# Refining a minibinder against a DUF3168 protein

The target is a DUF3168 domain-containing protein from Bacillaceae.

Target sequence: MSLSVKTVYDLLMNDQELGNLMNKDMIFSINVPEDFQKVENAPIICITQISDFQSRFVSNKAFSSEISVQITVWAADLAKIDQFKTRLDTLMGENNWSQYTGMLDRDPTIDLFMLARRYRTTEILNDLSLLKHE

Starting binder, a 75-residue minibinder: QSNFTPFARFMFRAFDLLSGLAEARDAGIRSPEAKEAAREVLRMYREHPEKRERIRRQMEVDGVTRDDLLAFANQ

This is the structural model for those sequences.
């Protein structure tokens, strides 16, 4: 698990208001195990790291790179989705993760709404060290 | 890759490509990767008529126009 995904995971796990919205055992990193991809387990959250598009096409200086994560929520109704959208944007914004894009759709194969929110930070939260080997 | 449903995998792929193209456009980046990303979005749009509305909606959210896609794809 990358440092950024671990940081966000811990942030969600420590948030009391999210605990009121969901069973926190349904917060996952990287992927949702297939056995848990069921309507009866909703709401479900998955945290993934997003590759910075610009950094893939420009010479990288690790200390100046933005870090982006996606938080995806599957939930049974739009009222619940709205509660998650509001809480996640507030919680992430208070911790220097700025929402920059998102998606909302209905997944017809599992009969859940699917909210994806993407956040980025300019603070360096990755695994890289301040090593000097010039 | 995610262990999500095939629908989620398709939509997250389109989401990745469109958000990345918006950033490349705003930064003035013209790269082979951006060209291929735009061509993939156009292929997904052409080949999956049942998802065209969803792709158009996501383009609107990310601010990527049809002209943006064509400019990248034909660079």
């Amino acid at each position: 698990m990358s440092l950024s995904v671990k940081t966000v995971y811990d942030l969600l796990m420590n948030d009391q208001e999210l605990g009121n919205l969901m069973n926190k055992d349904m917060i996952f990193s990287i992927n949702v195990p297939e056995d848990f991809q069921k309507v009866e387990n909703a709401p479900i959250i998955c945290i993934t790291q997003i590759s910075d598009f610009q950094s893939r096409f420009v010479s990288n200086k690790a200390f100046s790179s933005e870090i982006s994560v996606q938080i995806t929520v599957w939930a049974a109704d739009l009222a619940k989705i709205d509660q998650f959208k509001t809480r996640l944007d507030t919680l992430m914004g208070e911790n220097n993760w700025s929402q920059y894009t998102g998606m909302l759709d209905r997944d017809p194969t599992i009969d859940l709404f699917m909210l994806a929110r993407r956040y980025r930070t300019t603070e360096i939260l990755n695994d890289l060290s301040l090593l000097k080997h010039e | 890759q995610s262990n999500f449903t095939p629908f989620a995998r398709f939509m997250f792929r389109a989401f990745d490509l469109l958000s990345g193209l918006a950033e490349a456009r705003d930064a003035g980046i013209r790269s082979p990767e951006a060209k291929e990303a735009a061509r993939e979005v156009l292929r997904m749009y052409r080949e999956h008529p049942e998802k065209r509305e969803r792709i158009r909606r996501q383009m609107e959210v990310d601010g990527v126009t049809r002209d943006d896609l064509l400019a990248f794809a034909n660079q």

Every structure and binding effect described here is a computational prediction, not a laboratory measurement.

## Design 1: F4L+F7S

On a first computed look, F4L+F7S seems to hurt binding badly, so the starting binder remains the current lead. In that binder, Phe4 sits in the opening loop against the target's Val32, Cys46 and Trp74, while Phe7 in helix 1 lies across the target's Asp105, Asp107, Pro108 and Met114. The variant cannot be placed reliably on the target. Removing both rings probably costs too much buried surface, though this design cannot divide the blame.

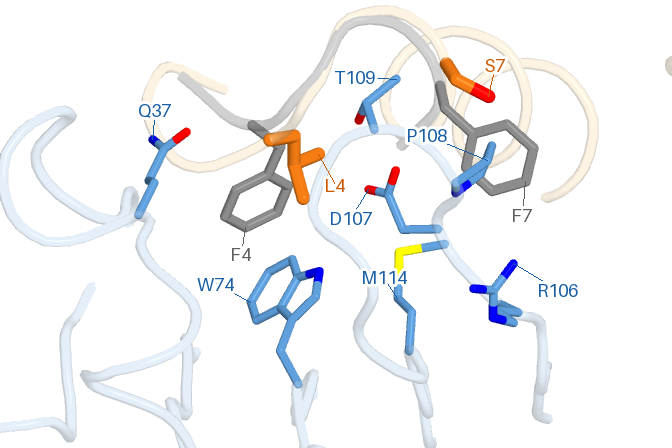
F4L+F7S laid onto the starting pose near the target's Trp74, Pro108 and Met114, with old side chains gray, new ones orange and target residues blue. Here and below, any dashes link polar atoms that lie close in one sampled model; the text follows the consensus of the predictions, so the two can differ.

## Design 2: F4L

With F4L alone, predicted binding deteriorates, and the substitution is dropped. Leu4 still meets the target's Cys46 and Trp74 but no longer reaches Val32, and the neighboring binder residue Asn3 loses its hydrogen bond to the target's Asn31. Leucine is hydrophobic, but a flat ring seems to fill this site better. The milder loss also suggests that F7S added to the damage in design 1.

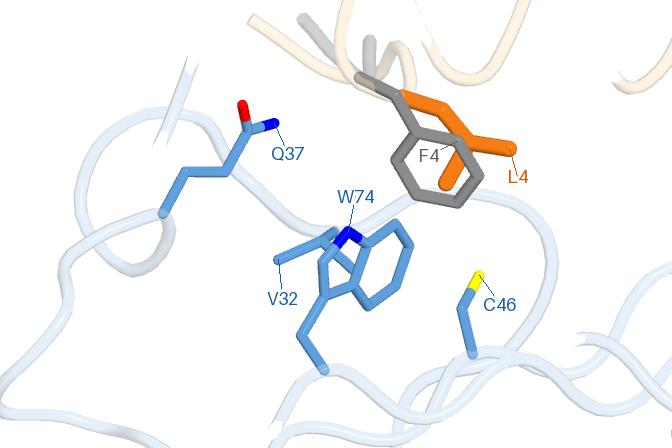
F4L beside the target's Val32, Cys46 and Trp74.

## Design 3: F4Y

In models of the complex, F4Y binds less favorably than the current lead. Tyr4 stays against the target's Trp74 and gains a hydrogen bond to Thr48, but gives up Val32 and Cys46. Accommodating the hydroxyl apparently draws the ring away from its nonpolar partners, and the new bond does not repay that. Phe4 stays.

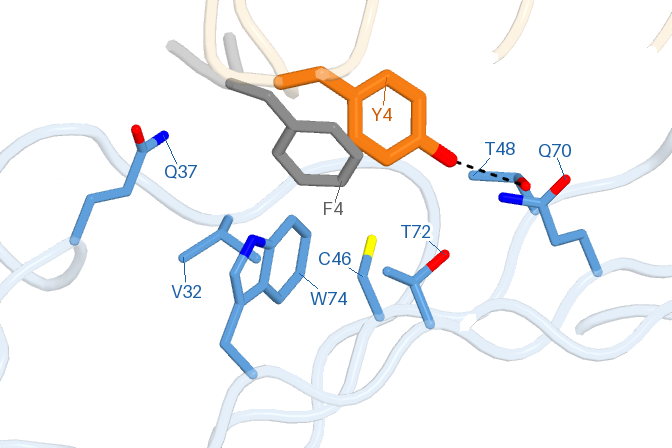
F4Y among the target's Val32, Cys46, Thr48 and Trp74.

## Design 4: A24N

The binder with A24N is expected to bind far less tightly than the current lead. Ala24, in helix 1, rests its methyl group against the target's Phe53. The variant yields no trustworthy complex, so its contacts cannot be read, but a larger, polar amide plausibly fits poorly so close to an aromatic ring. Ala24 is kept.

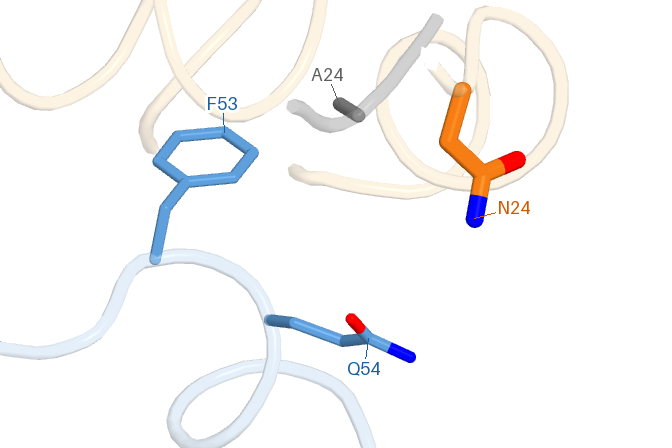
A24N laid onto the starting pose, next to the target's Phe53 and Gln54.

## Design 5: A8I+R57Q

A8I+R57Q associates much less readily in the prediction, and both substitutions are discarded. In the current lead, Ala8 of helix 1 touches the target's Met114, and Arg57 of helix 3 forms a salt bridge with the target's Asp105. No dependable binding geometry emerges for the variant. Isoleucine may crowd a tight spot, and neutral glutamine cannot make the salt bridge, so either could be responsible.

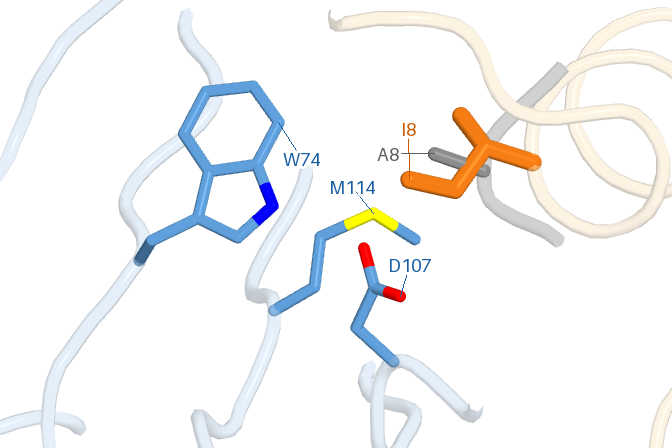
A8I near the target's Trp74, Asp107 and Met114.

## Design 6: T5S+F12L

T5S+F12L looks roughly neutral for predicted binding, and the current lead stands. In the binder's opening loop, Ser5 retains threonine's hydrogen bond to the target's Asp107 but loses the one to Thr109. In helix 1, Leu12 keeps phenylalanine's contacts with the target's Met103 and Met114 while letting go of Thr72 and Ala116. A hydroxyl at position 5 and a hydrophobic group between the methionines may be enough, although opposing effects could also be cancelling.

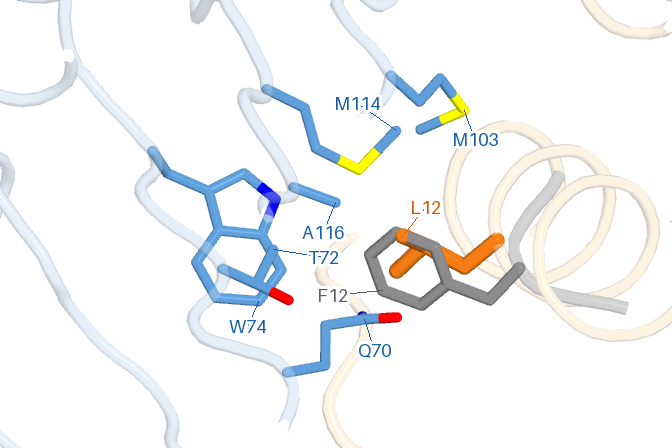
F12L facing the target's Thr72, Met103, Met114 and Ala116.

## Design 7: F12V+R54K

For F12V+R54K, computed binding falls sharply, and neither substitution is carried forward. The variant has no credible docked arrangement. Valine is shorter than leucine and less comfortable in a helix, so it may fail to reach the target's methionines. In helix 3, Arg54 both leans on the target's Asp105 and forms a salt bridge with it; lysine keeps the charge but lacks the broad guanidinium group. The two effects cannot be separated here.

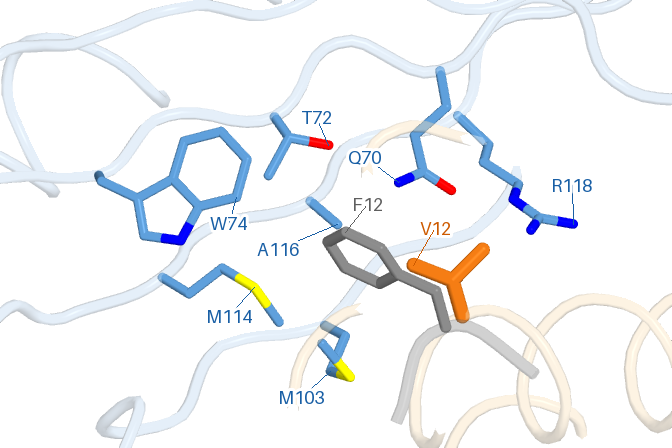
F12V with the target's Thr72, Met103, Met114 and Ala116.

## Design 8: F7Q+A24S

The modelled F7Q+A24S variant binds far less favorably than the current lead and is set aside. Of Phe7's partners on the target, Gln7 holds only Pro108, losing Asp105, Asp107 and Met114. Ser24 merely grazes the target's Phe53 and Phe57, and the binder's Arg54 no longer lies as closely against Asp105. Both substitutions put polar groups where nonpolar ones made contact, a likely shared reason for the drop.

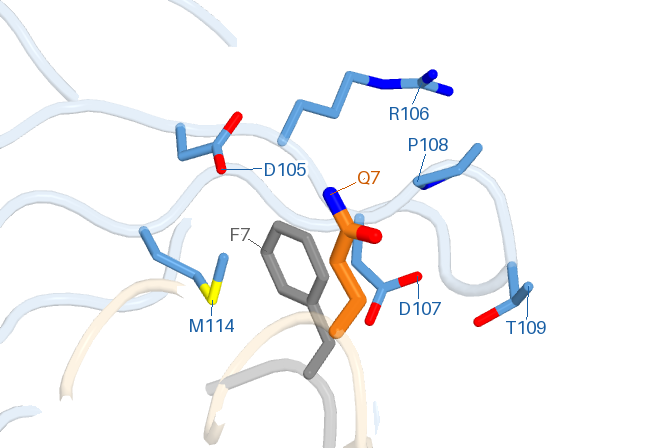
F7Q alongside the target's Asp105, Asp107, Pro108 and Met114.

## Design 9: S31L

S31L is predicted to bind less avidly than the current lead, so Ser31 remains. This serine, in the binder loop before helix 2, only brushes the target's Phe57, and leucine finds no lasting partner at all. Elsewhere, the binder's Ser19 loses its hydrogen bond to the target's Arg118, and Ala24 parts from Phe53. The cost may therefore be indirect, with an altered loop shifting how helix 1 sits.

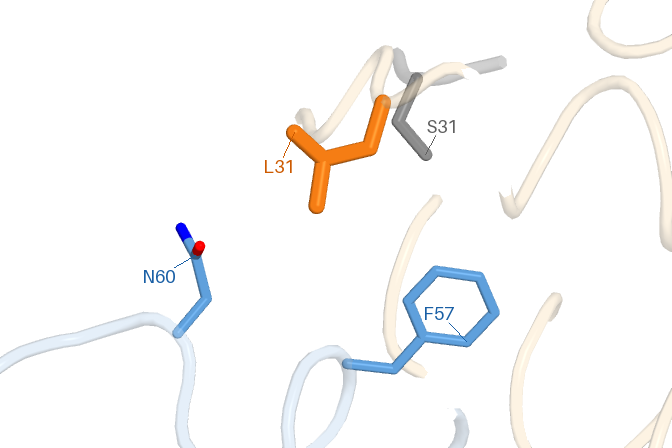
S31L near the target's Phe57 and Asn60.

## Design 10: M11I+E33F

With M11I+E33F, the predicted complex forms less readily, and the current lead is unchanged. Ile11 in helix 1 touches the target's Met103, as methionine did. In helix 2, Glu33 met only the target's Phe57, whereas Phe33 also reaches Phe53 and Arg56. However, the binder's Ala24 loses Phe53, and Gln58 loses its hydrogen bond to the backbone of the target's Gly102. The wider aromatic contact may come at the expense of fit elsewhere, but neither substitution is tested alone.

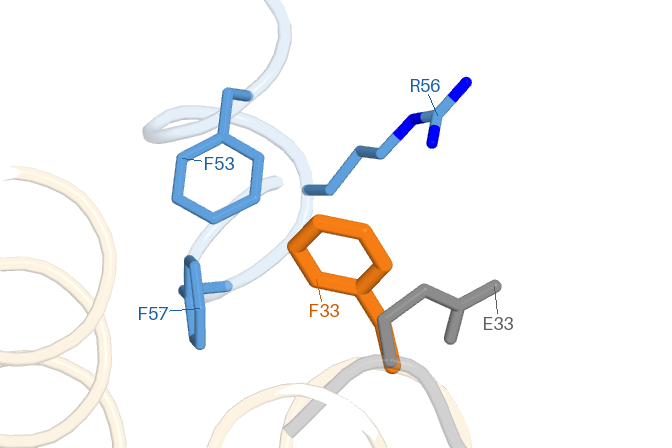
E33F by the target's Phe53, Arg56 and Phe57.

## Design 11: F15S+R54E

F15S+R54E seems to do severe harm to predicted binding and is not retained. Phe15, in the middle of helix 1, normally covers the target's Gln70, Thr101, Gly102, Met103 and Arg118, a surface serine is too small to span. Glu54 puts a negative charge where arginine paired with the target's Asp105. Either could be costly, and the variant's position on the target is too uncertain to say more.

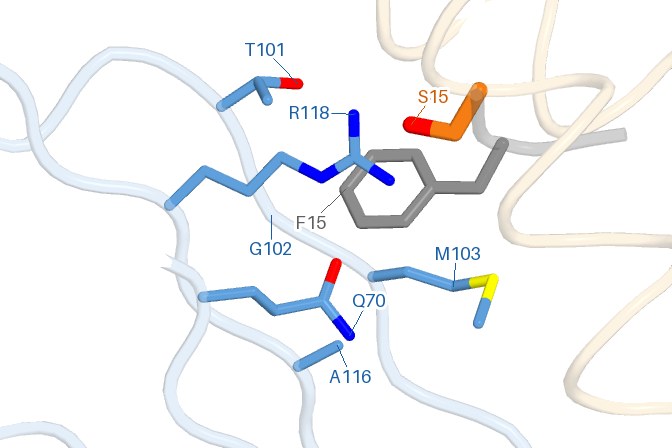
F15S over the target's Gln70, Thr101, Gly102, Met103 and Arg118.

## Design 12: F4L+D16Q

For F4L+D16Q, expected binding deteriorates greatly, and the pair is rejected. Leu4 touches the target's Gln37 and Trp74 but misses Val32 and Cys46. In helix 1, Asp16 formed a salt bridge with the target's Arg118, which neutral Gln16 only skims, and the binder's Ser19 loses its bond to that arginine too. New contacts from the binder's Glu23 and Ala37 to the target's Gln54 and Phe53, respectively, do not compensate. Since F4L alone was less damaging, losing the charge at position 16 probably adds to the cost.

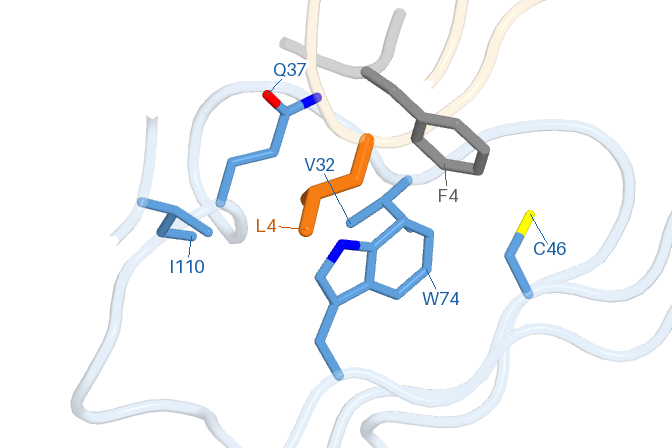
F4L with the target's Val32, Gln37, Cys46 and Trp74.

## Design 13: T5S+Q58R

In the models, T5S+Q58R binds about as favorably as the current lead and does not replace it. Ser5 again keeps the bond to the target's Asp107. In helix 3, Arg58 preserves glutamine's hydrogen bond to the target's Gly102 backbone and adds one to Thr101, but gives up contact with Met103. Meanwhile, the binder's Asp62 loses its own bond to Thr101, and Ser19 its bond to Arg118. This looks like a trade of interactions with little net gain.

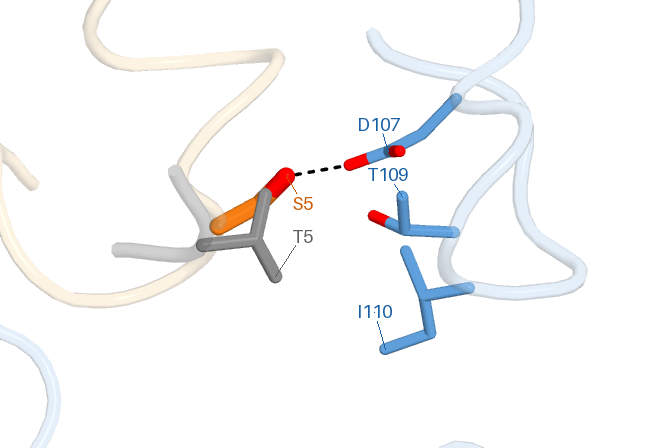
T5S beside the target's Asp107, Thr109 and Ile110.

## Design 14: F12L+S19N

The binder with F12L+S19N is expected to bind more tightly, and it becomes the current lead. Leu12 again holds the target's Met103 and Met114 while releasing Thr72 and Ala116. Farther along helix 1, Asn19 keeps serine's hydrogen bond to the target's Arg118 and also reaches Thr101. The gain comes even though the binder's Phe7 loses Met114 and Asn3 loses its bond to the target's Asn31. Because F12L was part of a neutral pair earlier, asparagine's longer reach is a tempting explanation, but neither substitution is isolated.

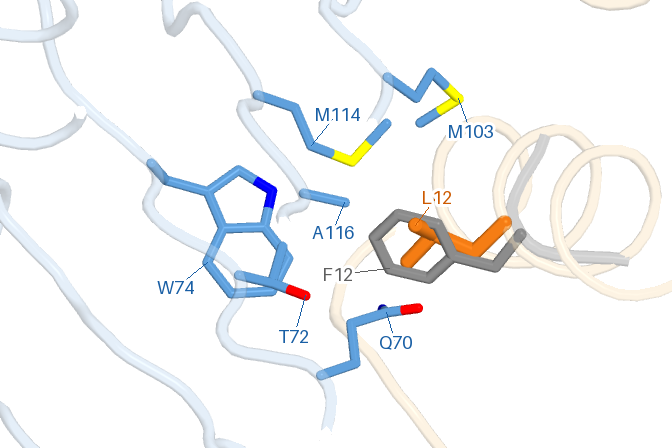
F12L next to the target's Thr72, Met103, Met114 and Ala116.

## Design 15: D62E

Added to F12L+S19N, D62E associates more readily in the prediction and joins the current lead. Glu62, in helix 3, hydrogen-bonds to the target's Thr101 just as aspartate did, so the contacts do not explain the gain. The extra methylene may let the carboxylate reach with less strain, and glutamate generally suits helices better.

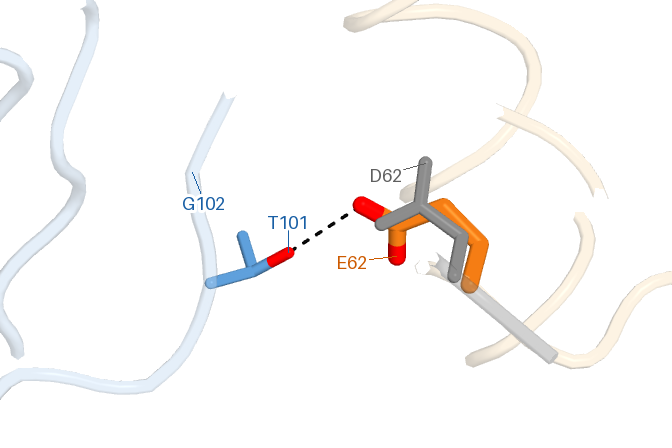
D62E near the target's Thr101 and Gly102.

## Design 16: N19T

N19T seems to weaken predicted binding relative to the current lead, so Asn19 stays. Thr19 loses the hydrogen bond to the target's Arg118 and makes only glancing contact with it, Tyr100 and Thr101. The binder's Thr5 also slips off the target's Ile110. Both serine and asparagine could bond to Arg118, so threonine's branched shape may be holding its hydroxyl at an unhelpful angle.

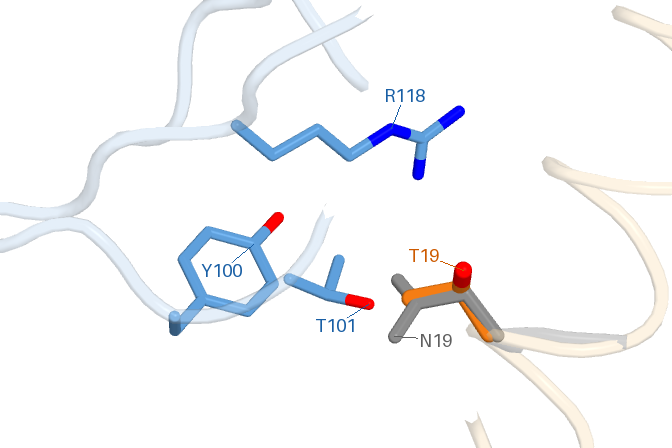
N19T facing the target's Tyr100, Thr101 and Arg118.

## Design 17: L12F+D16T

For L12F+D16T, modelled binding drops steeply, and the current lead holds. The restored Phe12 touches the target's Thr72 and Trp74 as well as both methionines, and the binder's Phe7 regains Met114. But Thr16 offers the target's Arg118 only a hydrogen bond in place of a salt bridge, and Asn19 loses its bond to the same residue. The missing charge is the likelier cause, echoing design 12, although position 16 is never changed alone.

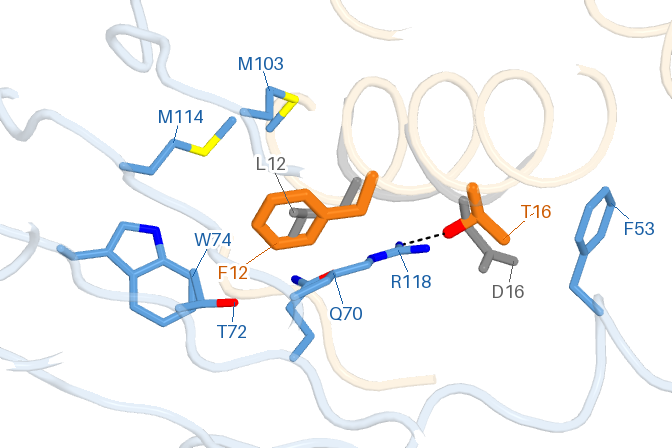
L12F+D16T with the target's Thr72, Trp74, Met103, Met114 and Arg118.

## Design 18: A8I

In the computed complex, A8I binds far less favorably than the current lead and is dropped. Ile8 keeps alanine's contact with the target's Met114 and adds Asp107, but the binder's Phe4 loses the target's Val32. The bulkier side chain probably wedges the start of helix 1 out of position. This substitution could thus account for much of the loss in design 5, leaving the effect of R57Q unknown.

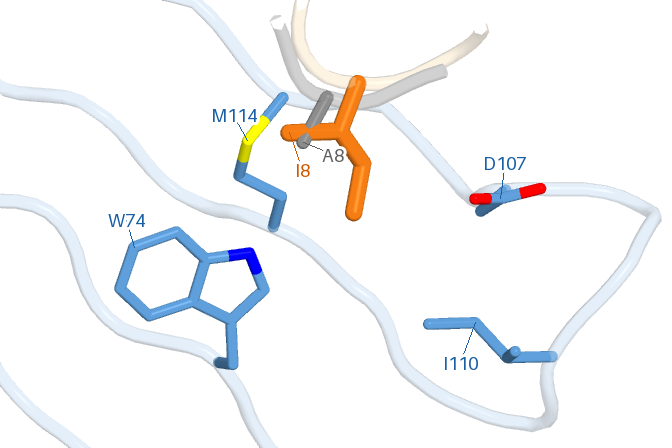
A8I among the target's Trp74, Asp107, Ile110 and Met114.

## The resulting binder

The best design is design 15, which carries F12L+S19N+D62E. It is predicted to bind far better than the starting binder, with a confidently modelled interface.

Its sequence: QSNFTPFARFMLRAFDLLNGLAEARDAGIRSPEAKEAAREVLRMYREHPEKRERIRRQMEVEGVTRDDLLAFANQ

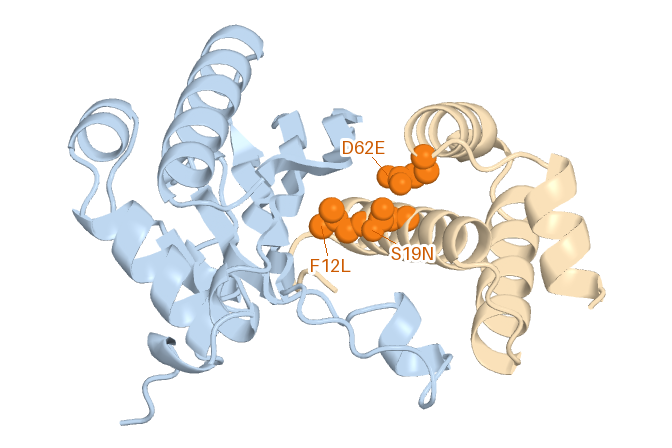
The whole final complex, with the target pale blue, the binder pale orange and the side chains changed by F12L+S19N+D62E as orange spheres.

## What this target wants from a binder

The predictions favor a hydrophobic stripe running from the binder's opening loop along helix 1. Position 4 does best with phenylalanine, set against the target's Val32 and Trp74, and position 8 needs to stay small beside Met114. Met11 and Leu12 cover the target's Met103, with Leu12 also reaching Met114. The rings of Phe7, over the target's Asp105 to Pro108, and Phe15, over Thr101 to Met103, appear worth keeping, though they were only replaced alongside other substitutions.

Around that stripe, the models favor complementary polar groups. The binder's Asp16 and Asn19 engage the target's Arg118, Glu23 pairs with Arg120, and Arg54 pairs with Asp105. A hydroxyl at binder position 5 bonds to the target's Asp107, Gln58 bonds to the Gly102 backbone, and glutamate is preferred to aspartate at position 62 for reaching Thr101.

The predictions argue against leucine or tyrosine at binder position 4, isoleucine at 8, threonine at 19, asparagine at 24 and leucine at 31. Less directly, they warn against polar replacements for Phe7 or Phe15, valine at 12, neutralizing Asp16 and replacing Arg54. Added bulk is favored only if it leaves the existing fit intact, since several variants that gain contacts are still predicted to bind worse.